# A minibinder on the sheet edge of ketosteroid isomerase

The surface this binder covered on bacterial ketosteroid isomerase was the edge of a beta sheet and the face beside it. The edge offered backbone groups for hydrogen bonding, and the face carried nonpolar side chains bordered by polar and charged ones.

Target sequence: MSEHSNAPETERAPADAVRRYYRLVDDGDVGGLIQLFEPTAEYHRPGYDKLTGHDELERFYREERVIESGRHTIRGLVTADREVAVQGEFRGILRDGRKASVEFADFFTVTPAGRFSRRKTFFYTPLV

Starting binder, 78 residues: SKIEKLALIIIILRALLRMAKAMGMSIKEMIEFIERKAEELLEELKKDKEFKGYDPSMEVEEKDGSIEVTASAERKKQ

Predicted complex (target, then binder):
């Protein structure tokens, strides 16, 4: 069942890939979201060494995230060439019942195949 | 860069949304207001040399009681 009527033939609409990523991560679909990354993709985020490739990404999403549930809300999205930047908010609940709420910025580089070669995340965290 | 300039425009539009909400505008009024401001900013962006050969565009949409602003610049089709 490789075709759902139409193969996505043309537009690697980078924004569509990014919106799909947030839906999959909010749904907890780790297998699905990993497929949105190139096998050699890099992910940079605060608090972790750079993650490279599907094995490291899958380990991060399955083992190192402690979020029980949550939702990413996109507030702004920009795309130019093969880059997408997102401004948004994450709200969720940790496994121990504590709430998490953070504003974030995400930067994606999207290949012509519509997959991520790079993701870089920034969090808006007050230091004072 | 082009993505940085688009991101700055989003920041401006988000600030204008806050002002519109403080003035008591409804969500529909805020969207219409922001769409007009986005068009103005887009016209200025088209004059920027960095966007030569590109078609910048913006979309404003309500999703789940929140307003989302999207901006993109695609290479012109010749």
């Amino acid at each position: 069942m490789s075709e759902h009527s139409n193969a996505p033939e043309t537009e690697r609409a980078p924004a569509d890939a990014v919106r799909r990523y947030y839906r999959l991560v909010d749904d907890g679909d780790v297998g699905g979201l990993i497929q949105l990354f190139e096998p050699t993709a890099e992910y940079h985020r605060p608090g972790y060494d750079k993650l490279t490739g599907h094995d490291e990404l899958e380990r991060f999403y399955r083992e190192e995230r402690v979020i029980e549930s949550g939702r990413h809300t996109i507030r702004g999205l920009v795309t130019a060439d093969r880059e997408v930047a997102v401004q948004g908010e994450f709200r969720g609940i940790l496994r121990d019942g504590r709430k998490a709420s953070v504003e974030f910025a995400d930067f994606f580089t999207v290949t012509p195949a519509g997959r991520f070669s790079r993701r870089k995340t920034f969090f808006y965290t007050p230091l004072v | 860069s082009k993505i940085e300039k688009l991101a700055l425009i989003i920041i401006i539009l988000r600030a204008l949304l806050r002002m519109a909400k403080a003035m008591g505008m409804s969500i529909k009024e805020m969207i219409e207001f922001i769409e007009r401001k986005a068009e103005e900013l887009l016209e200025e962006l088209k004059k920027d040399k960095e966007f030569k050969g590109y078609d910048p565009s913006m979309e404003v949409e309500e999703k789940d009681g929140s307003i989302e602003v999207t901006a993109s610049a695609e290479r012109k089709k010749q």

The binder's second strand paired with the target's edge, making backbone hydrogen bonds from Val69, Ala71 and Ala73 to target Arg75, Leu77 and Thr79. Its first helix lay across target Val78. Salt bridges joined binder Lys2 to target Asp81 and binder Glu68 to target Arg19.

Nothing was measured at the bench: every structure and every outcome here was a computer prediction. Each mutant was made from the best binder so far, called the parent, and compared with it.

## The helix and strand around target Val78

The first mutant changed lysine 2 to glutamine and leucine 6 to tyrosine, and it ranked lower than the parent. Lys2 had paired with target Asp81, and Leu6 had rested against target Val78. Glutamine lacks the charge and tyrosine needs more room, so either could have hurt, but the mutant could not be placed reliably on the target.

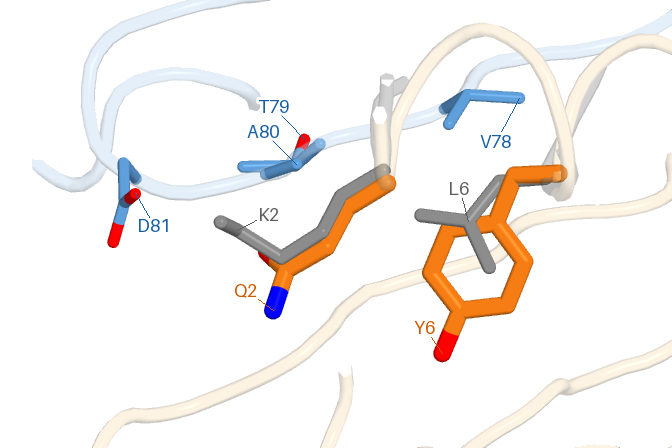
Lysine 2 to glutamine and leucine 6 to tyrosine near target Val78 and Asp81, with old side chains gray, new ones orange and target residues blue. These views use one predicted model apiece and draw its polar contacts as dashes; a bond that most other predictions lack is treated as absent in the text.

Changing isoleucine 10 to lysine and arginine 14 to alanine gave a predicted loss. In the parent, Ile10 covered target Val78, while Arg14 lay along target Arg75 and hydrogen-bonded to its backbone. No trustworthy arrangement emerged for the mutant. A charge beside a valine was a plausible cost, though the shortened side chain at 14 could have contributed.

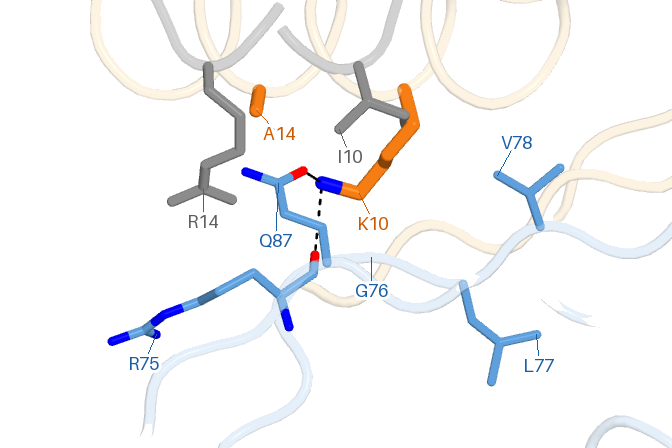
Isoleucine 10 to lysine and arginine 14 to alanine near target Arg75, Val78 and Gln87.

With isoleucine 3 to leucine and valine 69 to isoleucine, the ranking was essentially unchanged, and the parent stayed. Leu3 still met target Val78 and Glu83 but traded target Val84 and Ala85 for Thr79. Ile69 kept the backbone pairing, and binder Tyr54 stopped leaning on target Asp81. These similar hydrophobic side chains appeared to be tolerated.

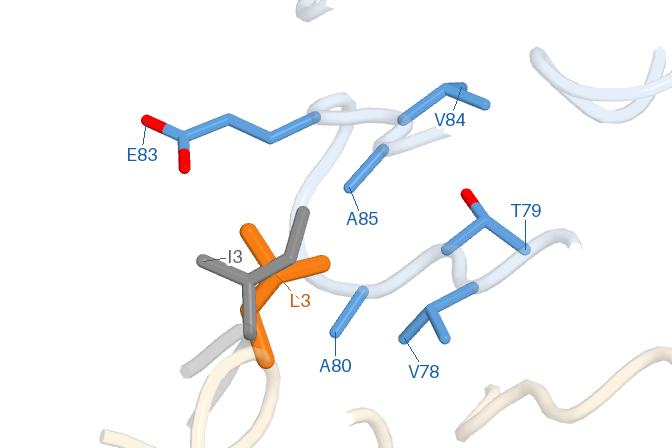
Isoleucine 3 to leucine among target Val78, Thr79, Glu83, Val84 and Ala85.

## Around target Arg75 and Arg19

Arginine 14 to aspartate, made with threonine 70 to valine, was computed to be favorable, and this mutant became the parent. Arg14 had put a positive charge beside target Arg75. Asp14 formed a salt bridge with it instead and hydrogen-bonded to target Gln87, although it sat near the target's negative Glu103. Val70 gave up threonine's hydrogen bond to target Arg19, and binder Ile10 gained contact with target Gly76. Relief of charge repulsion was a likely explanation, but neither mutation was tried alone.

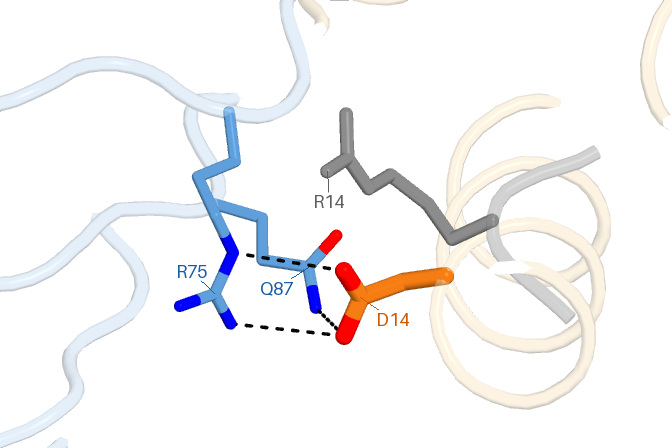
Arginine 14 to aspartate beside target Arg75 and Gln87.

Leucine 6 to phenylalanine with glutamate 68 to arginine brought a large predicted loss. Leu6 had contacted target Val78, and Glu68 had lain against target Ile74 while pairing with target Arg19. The new complex was too uncertain to interpret. Arginine facing arginine probably turned attraction into repulsion, and the ring at 6 may also have fitted poorly.

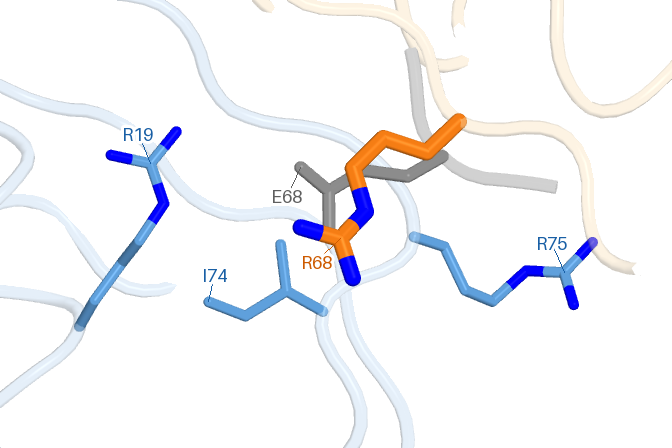
Glutamate 68 to arginine near target Arg19, Ile74 and Arg75.

A mutant carrying isoleucine 67 to arginine and glutamate 74 to glycine ranked far lower. Ile67 had only grazed target Arg75, and Glu74 had touched target Glu11. The prediction no longer settled on a dependable binding arrangement. Arg67 may have repelled the target's arginine, while flexible glycine may have loosened the pairing strand.

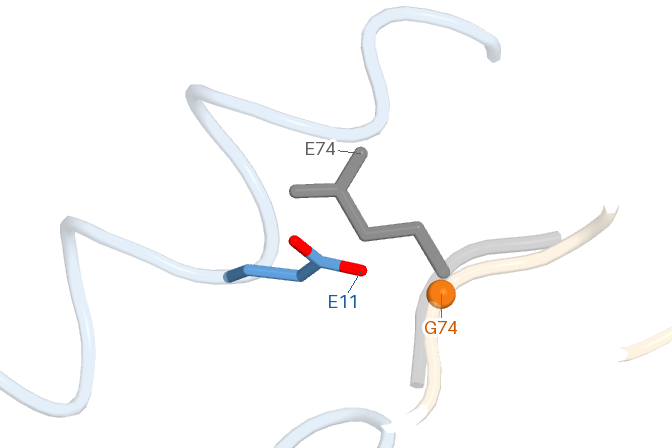
Glutamate 74 to glycine near target Glu11.

## The sheet face and its edge

Alanine 7 to phenylalanine produced a large predicted gain and was carried forward. The alanine had scarcely reached target Val78, whereas the ring spread over target Ala85, Val86, Gln87, Ala105 and Phe107. Binder Ile11 also came against target Gln87. Because this mutation was made alone, the gain belonged to it, most likely through burial of a largely nonpolar patch that a methyl group could not cover.

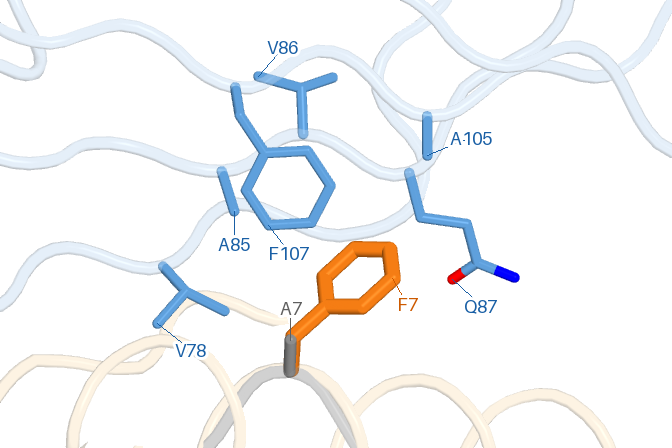
Alanine 7 to phenylalanine among target Ala85, Val86, Gln87, Ala105 and Phe107.

Alanine 71 to glutamine and alanine 73 to threonine were together computed to be strongly unfavorable. Both positions kept their backbone hydrogen bonds, Gln71 lay against target Val78, and binder Phe7 lost touch with target Val86. These small shifts did not explain so large a drop, though bigger side chains may have crowded the junction of strand and helix.

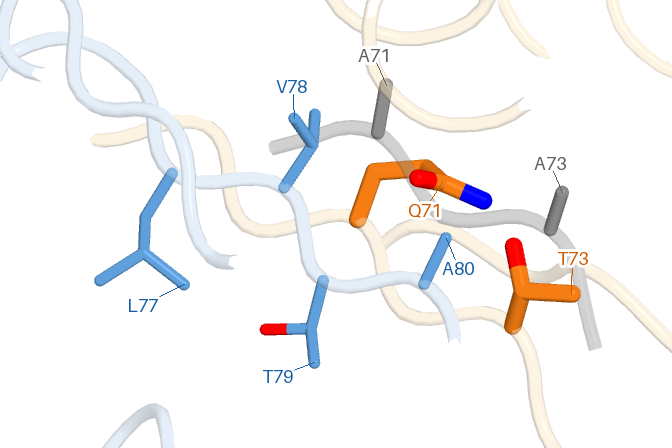
Alanine 71 to glutamine and alanine 73 to threonine along target Leu77 to Ala80.

Changing isoleucine 10 to proline and alanine 71 to proline sent the design far lower in rank. Ile10 had contacted target Gly76, Val78 and Gln87, and Ala71 had paired with target Leu77 and Thr79. The mutant's position on the target was unresolved. Proline has no backbone amide hydrogen to donate, so it could have disrupted both the helix and the strand pairing.

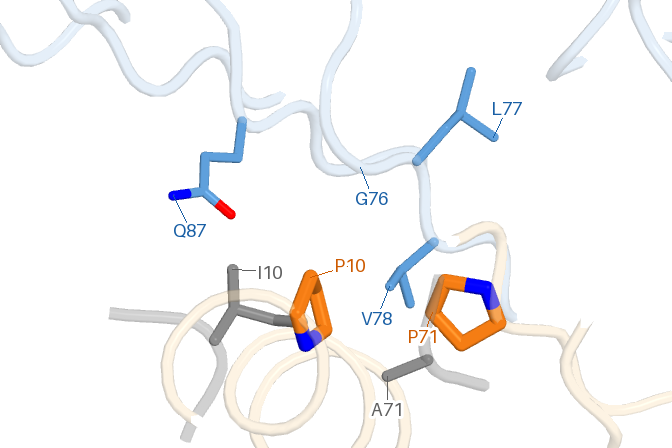
Isoleucine 10 to proline and alanine 71 to proline near target Gly76, Leu77, Val78 and Gln87.

## The target's Asp81 loop and the paired strand

Lysine 2 to arginine made no appreciable difference to the prediction and was not kept. Arginine preserved the salt bridge to target Asp81, suggesting that either positive residue would serve. Binder Tyr54 lost its hydrogen bond and packing with that aspartate, so those contacts seemed dispensable here.

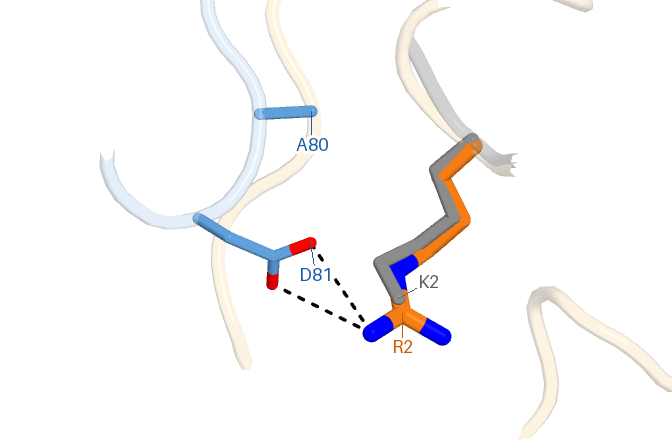
Lysine 2 to arginine beside target Ala80 and Asp81.

Isoleucine 67 to valine plus valine 69 to tryptophan was computed to be unfavorable. Position 67 still only brushed target Arg75, and position 69 still paired with the backbone of target Arg75 and Leu77. The contacts left the loss unexplained, although valine generally suits a strand better than tryptophan does.

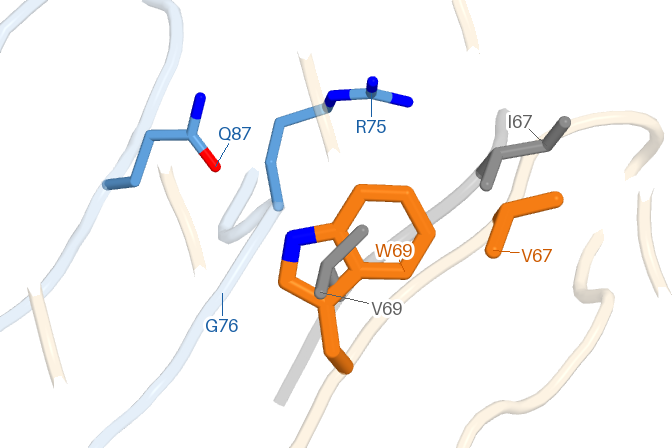
Isoleucine 67 to valine and valine 69 to tryptophan near target Arg75, Gly76 and Gln87.

The mutant with tyrosine 54 to lysine and valine 69 to tyrosine ranked lower. Tyr54 had hydrogen-bonded to target Asp81, but Lys54 found no lasting partner despite its complementary charge. Tyr69 kept the pairing and reached target Gly76, and binder Ala73 met target Ala80. Since Tyr54's contacts had been lost earlier at no evident cost, suspicion fell on the aromatic ring at 69, without proof.

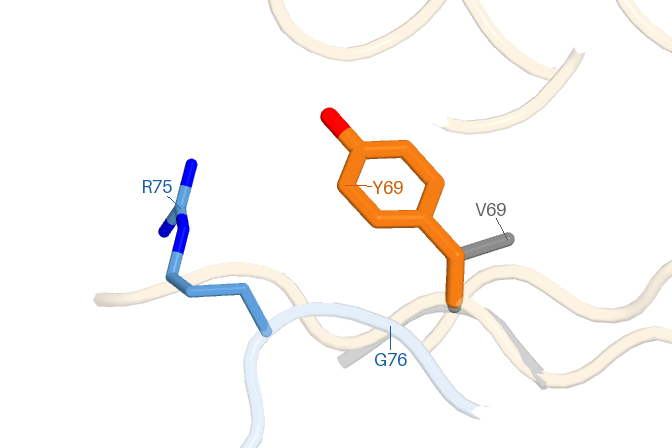
Valine 69 to tyrosine beside target Arg75 and Gly76.

For glutamate 68 to aspartate with alanine 73 to serine, the predicted loss was large. Asp68 lost the salt bridge to target Arg19 and only skimmed target Ile74 and Arg75. Ser73 stayed paired with target Thr79, while binder Phe7 and Glu74 picked up target Val78 and Glu11, respectively. Aspartate has glutamate's charge but is one carbon shorter, so reach probably mattered, though serine may have shared the blame.

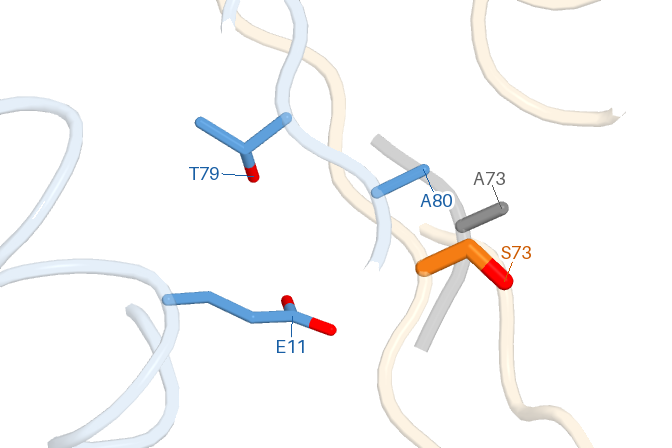
Alanine 73 to serine near target Glu11, Thr79 and Ala80.

## The helix over target Gln87

Isoleucine 11 to phenylalanine and arginine 18 to isoleucine together ranked lower. Ile11 had sat against target Gln87, which the ring hardly reached. Arg18 had formed a salt bridge with target Glu103 while lying near target Arg75, and Ile18 made no consistent contact. Either lost interaction could have accounted for the result.

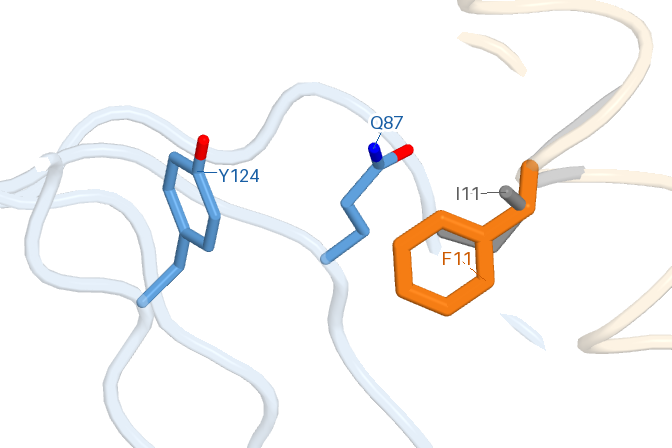
Isoleucine 11 to phenylalanine near target Gln87 and Tyr124.

Phenylalanine 7 to methionine, with arginine 18 to lysine, gave a predicted loss. Met7 covered much of the same patch, adding target Val78 but missing target Ala105, and binder Ile11 parted from target Gln87. Lys18 kept the salt bridge to target Glu103. This suggested, without isolating it, that a flexible chain filled the patch less well than a flat, rigid ring.

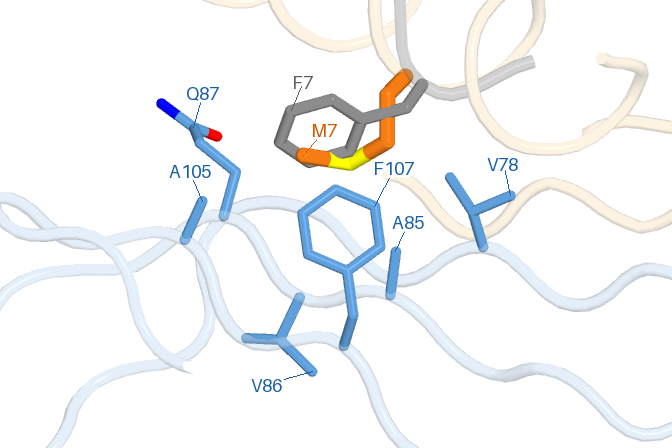
Phenylalanine 7 to methionine among target Val78, Ala85, Gln87, Ala105 and Phe107.

Isoleucine 11 to threonine with aspartate 14 to leucine ranked higher and became the parent. Thr11 replaced simple packing against target Gln87 with a hydrogen bond. Leu14 surrendered aspartate's salt bridge and hydrogen bond, resting instead against target Arg75 and Gln87. Binder Arg18 no longer sat near target Arg75, while Phe7 and Ile10 lost contact with target Val86 and Gln87, respectively. Threonine may have taken over the polar role while leucine covered the nonpolar stems of the target's side chains. Like aspartate, leucine avoided the original clash of positive charges.

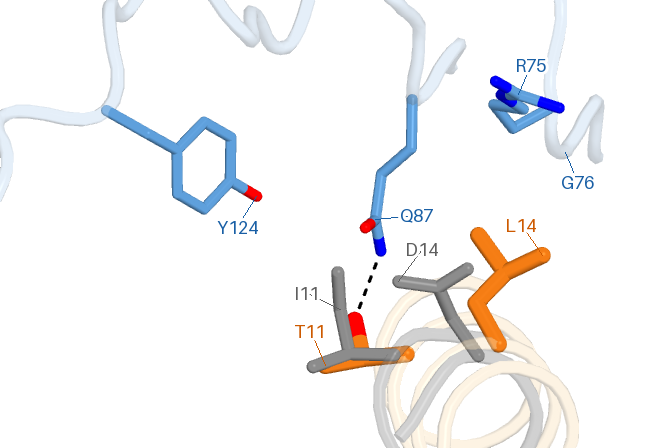
Isoleucine 11 to threonine and aspartate 14 to leucine near target Arg75 and Gln87.

The combination of isoleucine 10 to histidine and lysine 63 to aspartate was computed to be strongly unfavorable. His10 still touched target Gly76 and Val78. Asp63 removed a positive charge near target Arg19 but formed no bridge to it. Binder Leu14 lost target Arg75, and binder Ser72 gained target Thr79. A polar ring in a hydrophobic seat was a plausible cause, though it could not be separated from the charge reversal.

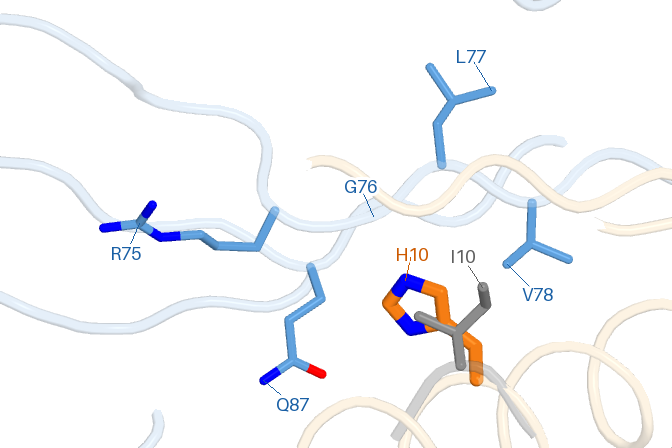
Isoleucine 10 to histidine near target Arg75, Gly76, Val78 and Gln87.

## Helix positions beyond the contact surface

Lysine 28 to glutamate was computed to be about neutral and was not retained. Neither side chain at this site on the binder's second helix engaged the target, which probably explained why reversing the charge mattered so little.

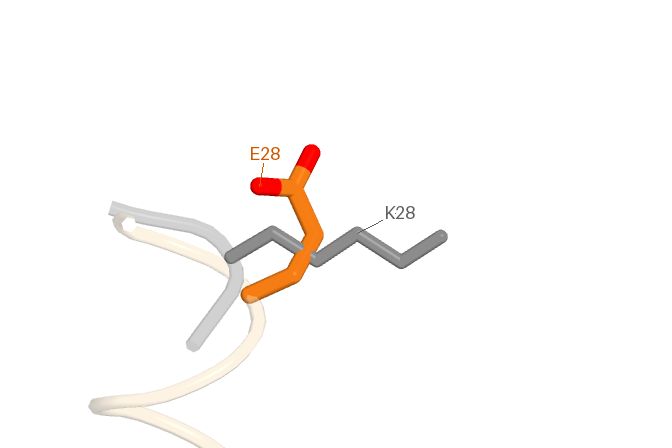
Lysine 28 to glutamate, with no target residue near enough to draw.

Leucine 17 to valine ranked about level with the parent, which was kept. Neither residue held a contact with the target. Binder Glu68 drew away from target Ile74 but kept its salt bridge, with no clear predicted cost.

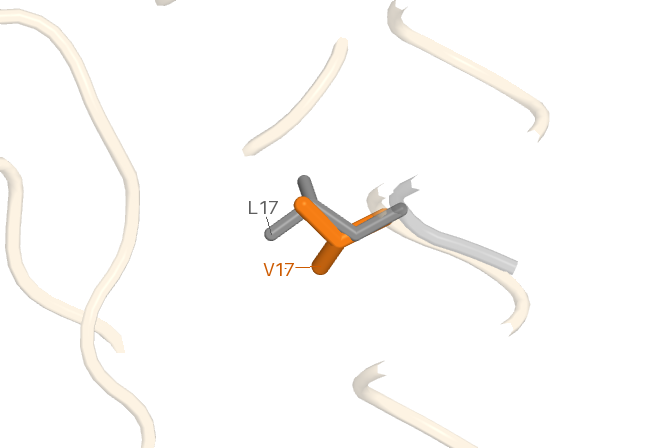
Leucine 17 to valine, with no target residue within drawing range.

## The whole interface

The best design ranked far higher than the start, and its interface was predicted with confidence. It carried alanine 7 to phenylalanine, isoleucine 11 to threonine, arginine 14 to leucine (by way of aspartate) and threonine 70 to valine.

Final binder sequence: SKIEKLFLIITILLALLRMAKAMGMSIKEMIEFIERKAEELLEELKKDKEFKGYDPSMEVEEKDGSIEVVASAERKKQ

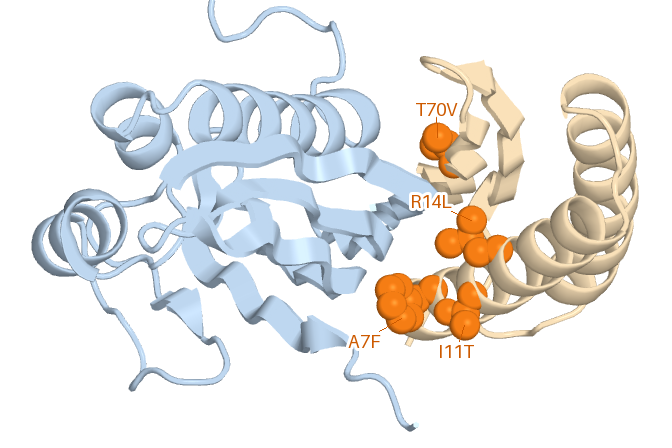
The final complex, with the target pale blue, the binder pale orange and side chains that differ from the start as orange spheres.

On the binder's helix, the predictions most clearly favored phenylalanine at 7, covering target Ala85, Ala105 and Phe107. Most other preferences came from paired mutations and were less certain. They pointed to aliphatic side chains at 3, 6 and 10 around target Val78, and a small hydrogen-bonding residue at 11 for target Gln87. Beside target Arg75, position 14 fared better as aspartate than as arginine, and best as leucine accompanied by Thr11.

Along the binder's strand, the predictions favored intact backbone pairing, with valine or isoleucine at 69 and alanine at 71 and 73. They also favored keeping the flanking salt bridges: lysine or arginine at 2 for target Asp81, and glutamate, with its full reach, at 68 for target Arg19.

The features to avoid were those that accompanied predicted losses: proline in the helix or strand, glycine at 74, aromatic rings at 6, 11 or 69, polar or charged residues at 10, larger side chains at 71 and 73, and new positive charges facing the target's arginines.